The target is HxsD, a His-Xaa-Ser system protein from Verrucomicrobiota. The site addressed here is mostly helical, with a short stretch of strand and a few loop residues alongside. The binder is a 93-residue minibinder.

Target sequence: MLSKFSIDYIVQPQHNVRVFTHYTDDPVEVEDFLMHLLVSRTRIVAIRHDSVALTGHQFDKLLKNAAERIASTLLRESLSLDAELVKLRFGFAA

Starting binder sequence: SPKRAYRKGMRLLRRYKREHGISRRAERKIERVLEIFYGKSDSEILRIIAPGPYSSKESKLMVLVFYLLYSLRKGDEEAAEDLLEAAVKLAEQ

A model of the two together, with the target as the first chain:
């Protein structure tokens, strides 16, 4: 089965070398999944779109977007801000 | 400049400590992350965070400090102050 996106990752990379792959057709789910990986003990190995590995720049952009959403969530939770206020003050996507 | 952002980040942390207080443990956690990111580009920092042997709390703190430095490089000190406050609250948990 060919999915639009795949994400290769290693769980607990200090102890494992096995690569798992998450498949999705939804570009929104790609960032959601990366958000979870970034705050878990995982290593992101590769991201592919239509079976083509993203370039270093494309990969870094996607990581930055996921990190931005993590920061937005933490700001909302820590400072009791709503999503609109975070968007206005920081320019982050809600 | 990444090195200038580090110096501004340290100044903001010292000011926050003076004005509001921070436990030594929380202060040291934030200082360690600032030191790890010293002089590094955005891409270099994200690739430090992404390999991911860190606890969830450590990763979250690293993301907040990354955006603290990012905001300081853009000259957005108001955003940097809010990001520092969030980082302190997380580190105090």
């Amino acid at each position: 089965m060919l999915s639009k996106f795949s994400i290769d990752y290693i769980v607990q990379p200090q102890h494992n070398v096995r690569v798992f792959t998450h498949y999705t057709d939804d570009p929104v789910e790609v960032e959601d999944f990366l958000m979870h990986l970034l705050v878990s003990r995982t290593r992101i190995v590769a991201i592919r779109h239509d079976s083509v590995a993203l370039t270093g720049h494309q990969f870094d952009k996607l990581l930055k977007n996921a990190a931005e959403r993590i920061a937005s969530t933490l700001l909302r939770e820590s400072l009791s801000l709503d999503a609109e206020l975070v968007k206005l003050r920081f320019g982050f996507a809600a | 400049s990444p090195k200038r952002a580090y110096r501004k980040g340290m100044r903001l942390l010292r000011r926050y400590k003076r004005e509001h207080g921070i436990s030594r443990r929380a202060e040291r956690k934030i200082e360690r992350v600032l030191e790890i990111f010293y002089g590094k580009s955005d891409s270099e920092i994200l690739r430090i965070i992404a390999p991911g042997p860190y606890s969830s709390k450590e990763s979250k703190l690293m993301v907040l400090v990354f955006y603290l430095l990012y905001s300081l490089r853009k000259g957005d000190e108001e955003a940097a102050e809010d990001l520092l406050e969030a980082a302190v609250k997380l580190a105090e948990q």

Nothing here comes from a binding experiment: every structure and every outcome is a prediction. Each trial makes one substitution in the working design, which is the best binder so far and at first is the starting sequence.

Q: Binder S55 lies in the loop between helices 3 and 4, where it only grazes target R41. What does S55->M do?

A: The modelled interaction gets much weaker, and the working design keeps its serine. The variant cannot be placed on the target with confidence, so there are no reliable new contacts to explain the loss.

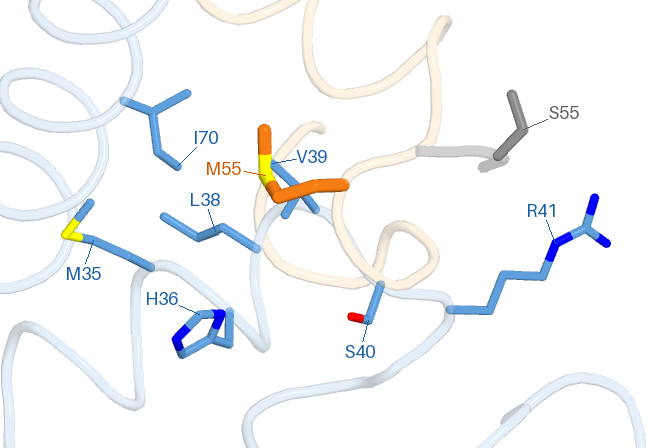
S55->M, with the variant laid onto the earlier pose, showing the old side chain in gray, the new one in orange and target residues, including L38, V39 and R41, in blue. In every panel, a dashed line is a polar contact in that particular model; the text goes by what most predictions agree on, which may be fewer bonds.

Q: Binder K57, in helix 4, has no lasting contact with the target. How does K57->Q fare?

A: It strengthens the modelled interaction and enters the working design. Glutamine has no lasting contact either, so the contacts do not account for the gain. Removing a positive charge may act indirectly, perhaps within the binder itself.

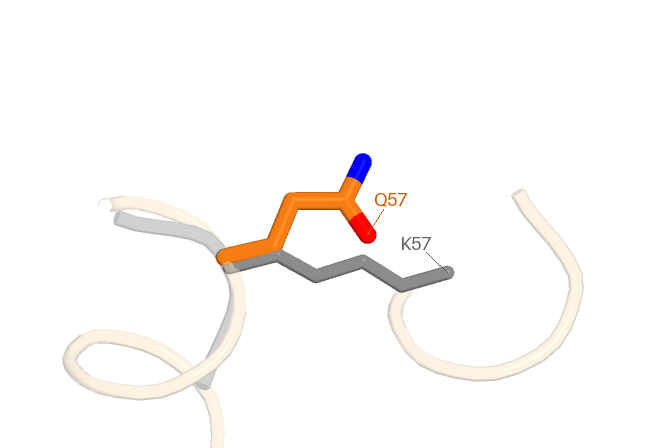
K57->Q, with no target residue near enough to be drawn.

Q: In helix 4, binder S59 hydrogen-bonds to the backbone of target L38 and rests against V39. What follows from S59->L?

A: The modelled interaction gets weaker, so S59 stays. Leucine lies against target L38 and V39, but its side chain cannot form a hydrogen bond. That loss probably outweighs both the added nonpolar contact and a new bond from binder R47 to the backbone of target G56.

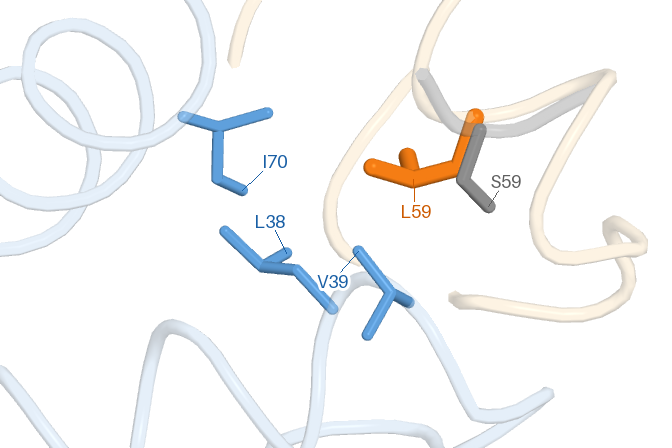
S59->L beside target L38, V39 and I70.

Q: Binder E78, in helix 5, forms a salt bridge with target R89. What if E78->K reverses the charge?

A: Predicted strength is about the same, and the substitution is not kept. Lysine only brushes target R89, which suggests that this salt bridge contributes little overall.

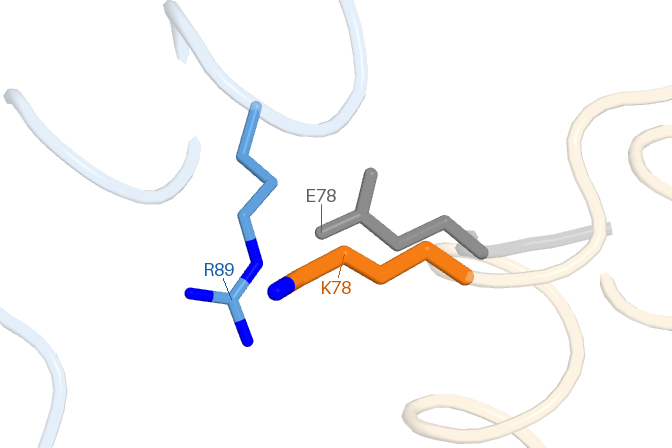
E78->K beside target R89.

Q: The backbone of binder G52, in the loop, hydrogen-bonds to the backbone of target T42. What is the effect of G52->R?

A: The result is a much weaker modelled interaction, and glycine remains. Arginine loses the backbone bond and hardly meets target T42. Glycine can adopt backbone angles that are costly for other residues, and the loop may need that freedom to pair with the target's strand.

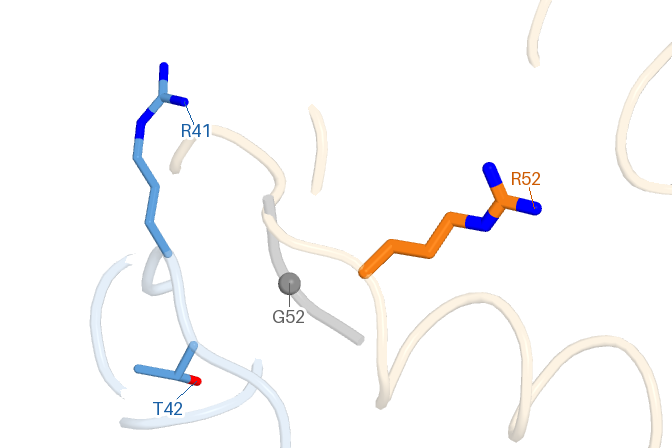
G52->R with target R41 and T42.

Q: Binder Y54, in the same loop, makes only glancing contact with target R41. What happens with Y54->P?

A: The modelled interaction weakens sharply, so the working design is unchanged. Proline does gain a backbone hydrogen bond to target R41, which leaves the contacts a poor guide here. Its ring may restrict the loop's shape, or the tyrosine may support the binder's own fold.

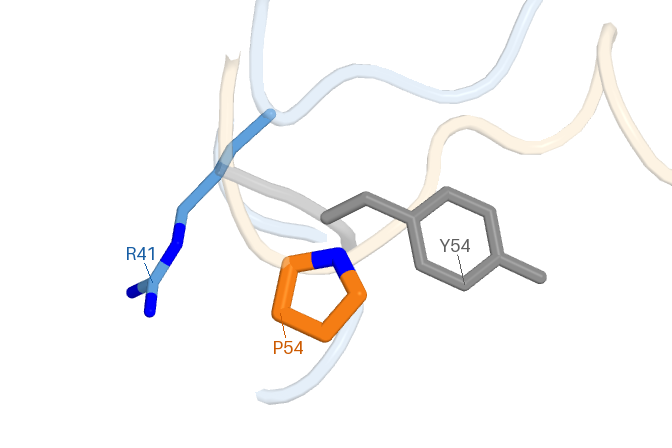
Y54->P next to target R41.

Q: Binder K60 reaches from helix 4 to lie against target L74. How does K60->A turn out?

A: Alanine makes the modelled interaction much weaker and is set aside. It still touches target L74, and binder S56 gains contact with target V39. Lysine has a long hydrocarbon stem that probably covers this nonpolar patch better than a methyl group can, although its charge may also matter.

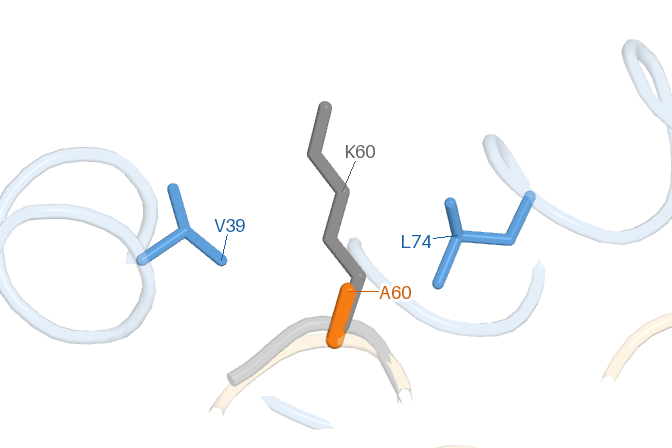
K60->A with target V39 and L74.

Q: Binder Y67, in helix 4, sits against target A67, E68, A71 and F92 and hydrogen-bonds to the backbone of target K64. What comes of removing its hydroxyl with Y67->F?

A: The modelled interaction gets stronger, and F67 joins the working design. The ring keeps the same neighbours and now rests on target K64 without the bond. Elsewhere, binder L46 gains contact with target L63, binder L64 with target A71, and binder Y70 with target K64. A hydroxyl is costly to bury, and losing it may let the helices settle together more closely.

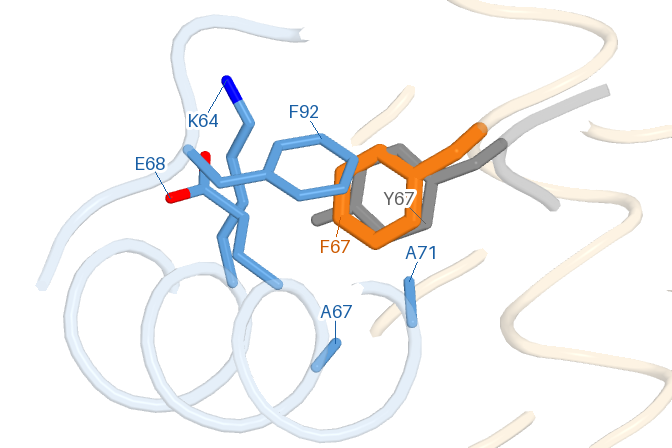
Y67->F among target K64, A67, E68, A71 and F92.

Q: In helix 5, binder D82 touches target L79 and F90 and forms a salt bridge with R89. What does D82->L bring?

A: The modelled interaction holds roughly steady, and D82 stays. Leucine keeps the contacts with target L79 and F90 but loses the bridge, while binder A86 and K89 come against target L79. The added nonpolar contact may simply offset the lost charge pair.

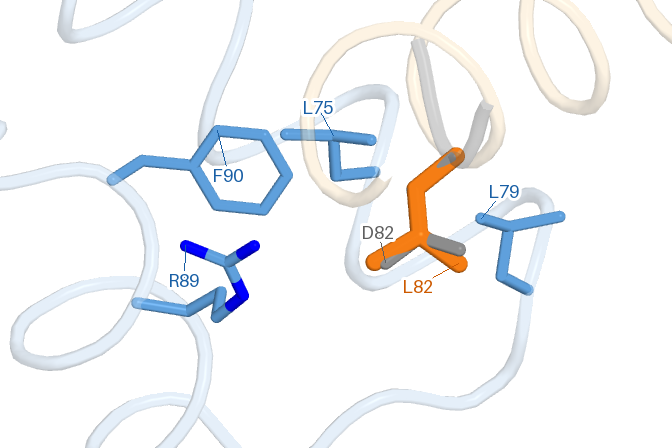
D82->L with target L75, L79, R89 and F90.

Q: Binder P51, at the end of helix 3, only skims target P13, T42 and R43. How does P51->S compare?

A: A stronger modelled interaction results, and the serine is carried forward. Its backbone hydrogen-bonds to target R43, and neighbouring binder A50 now nestles against target I44. Replacing proline frees the backbone and restores an amide hydrogen, which plausibly helps this segment line up with the target's strand.

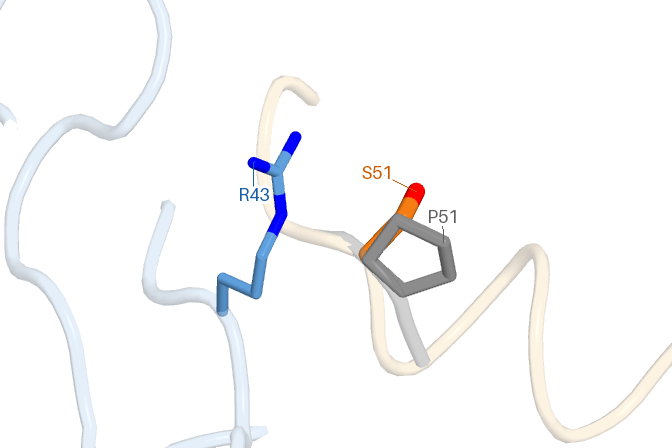
P51->S next to target R43.

Q: Binder E78 now holds target R89 through a backbone hydrogen bond as well as the salt bridge. What happens when E78->G removes the side chain?

A: There is no real change in the modelled interaction, and E78 is retained. Glycine makes no consistent contact with the target. Together with the lysine variant, this suggests that the position carries little of the interface.

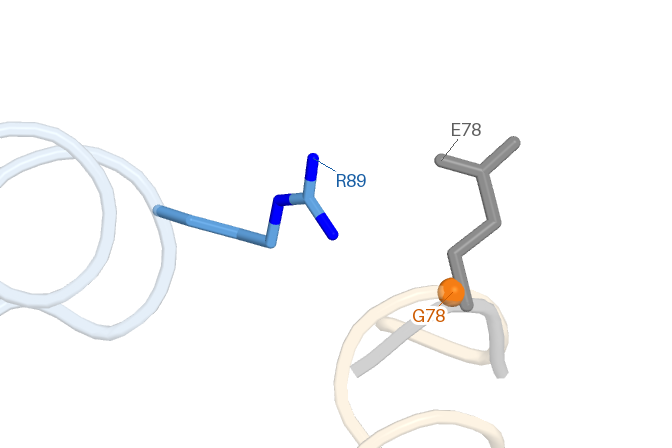
E78->G near target R89.

Q: Binder R47, in helix 3, leans on target F59 and forms a salt bridge with D60. What is the result of R47->F?

A: The modelled interaction gets far weaker, and arginine stays. The binder takes a different pose, with the phenylalanine against target L38, L63 and A67. A polar partner for target D60 may help hold the original arrangement, whereas a nonpolar ring may be drawn to another patch.

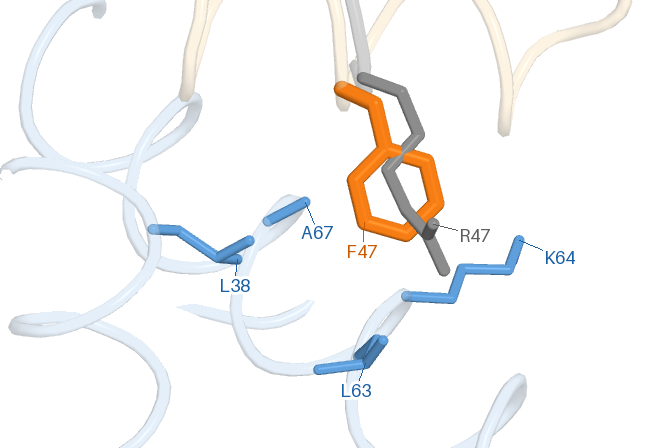
R47->F, with the old binder laid onto the new pose, near target L38, L63, K64 and A67.

Q: Early in helix 4, binder S56 hydrogen-bonds to the backbone of target V39. Where does S56->Y lead?

A: Predicted strength stays about level, so the working design keeps S56. Tyrosine rests on target V39 in place of the hydrogen bond, and binder K60 loses its contact with that residue. The gain and the losses appear to cancel.

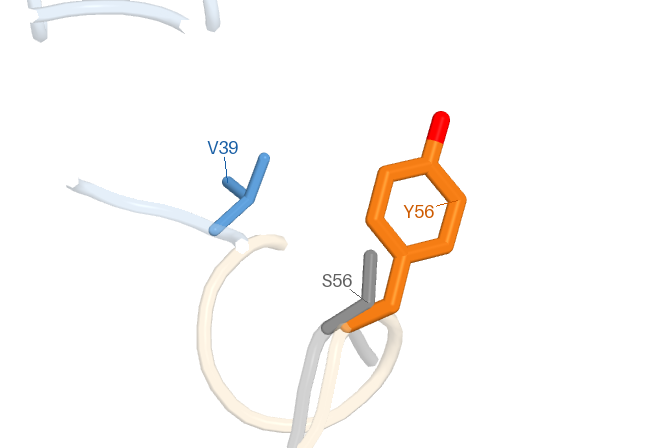
S56->Y beside target V39.

Q: Binder Y70, in helix 4, lies along target K64 and hydrogen-bonds to it. What about Y70->I?

A: It leaves the modelled interaction much as it is and is not adopted. Isoleucine scarcely reaches target K64, so the tyrosine's contacts there seem dispensable.

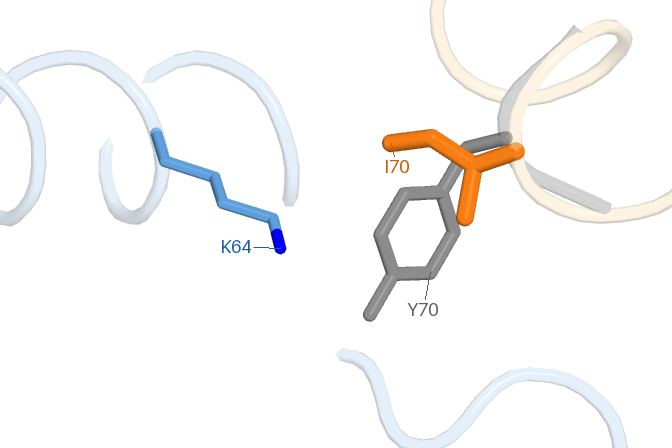
Y70->I beside target K64.

Q: Binder R47 still meets target F59 and pairs with the charge of D60. How does R47->H do?

A: The modelled interaction is about as strong as before, and R47 remains. Histidine keeps the contact with target F59 and offers D60 a hydrogen bond instead of a salt bridge. Set beside the phenylalanine variant, this suggests that a polar link to D60 matters more than a full positive charge.

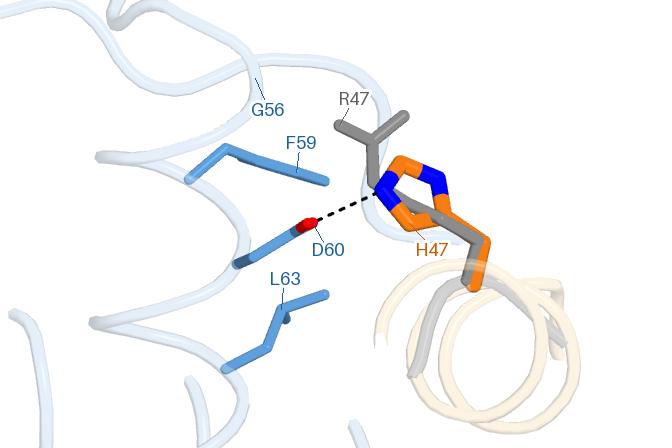
R47->H with target G56, F59, D60 and L63.

Q: Binder L64, in the middle of helix 4, presses against target A71 and L74. What does L64->P do?

A: Proline weakens the modelled interaction and is not kept. It touches target L74 but no longer A71. Binder S59 loses its hold on target L38 and V39, and the backbone bond to target R41 passes from binder P53 to Y54. New contacts also appear, from binder I49 to target L38 and from binder A86 to target L74. Such widespread shifts suggest that proline distorts the helix, as well as removing a useful side chain.

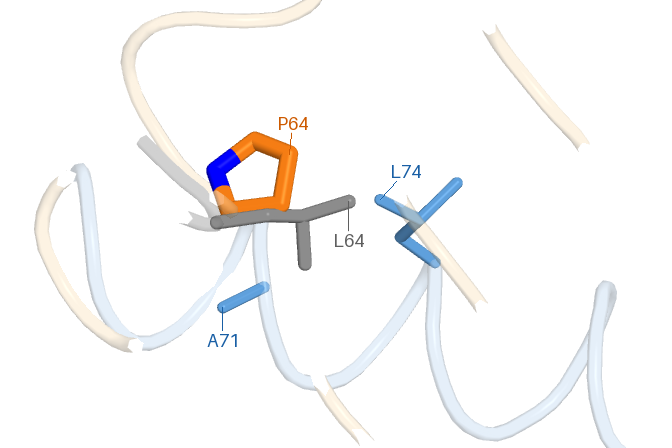
L64->P with target A71 and L74.

The best design overall carries K57->Q, Y67->F and P51->S. Its modelled interaction is much stronger than that of the starting binder, and its interface is predicted with confidence.

Final binder sequence: SPKRAYRKGMRLLRRYKREHGISRRAERKIERVLEIFYGKSDSEILRIIASGPYSSQESKLMVLVFFLLYSLRKGDEEAAEDLLEAAVKLAEQ

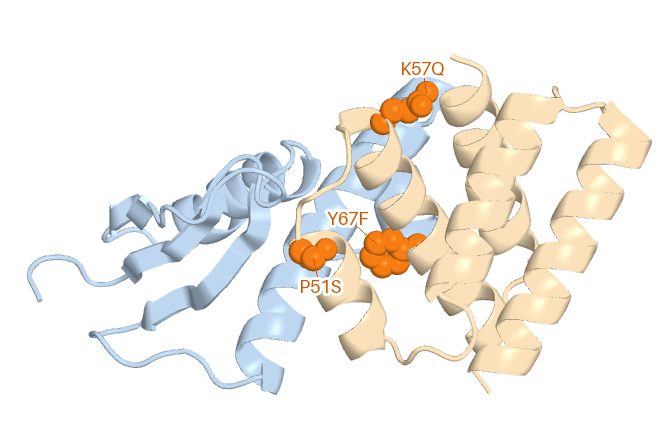
The whole final complex, with the target in pale blue, the binder in pale orange and the side chains that differ from the start as orange spheres.

Against this target, the predictions favor an unbroken helix 4 that lays nonpolar surface over target A67, I70, A71 and L74. On the binder, that means phenylalanine rather than tyrosine at 67, leucine rather than proline at 64, and the long lysine rather than alanine at 60. Binder V63 shares this face but is untested. The predictions also favor polar anchors nearby: a serine at binder position 59 for the backbone of target L38, and a hydrogen-bond donor such as arginine or histidine at 47 for target D60.

Along target R41 to I44, the modelled interface relies largely on the binder's backbone. It does best with serine rather than proline at 51, glycine at 52, and Y54 and S55 left in place. Glutamine is preferred to lysine at 57, for reasons the contacts do not reveal. Binder positions 56, 70, 78 and 82 tolerate the substitutions tried, and neither salt bridge to target R89 appears essential on its own. What the predictions advise against is a purely nonpolar side chain at 47 or 59, a bulky one at 52 or 55, a very short one at 60, and proline at 51, 54 or 64.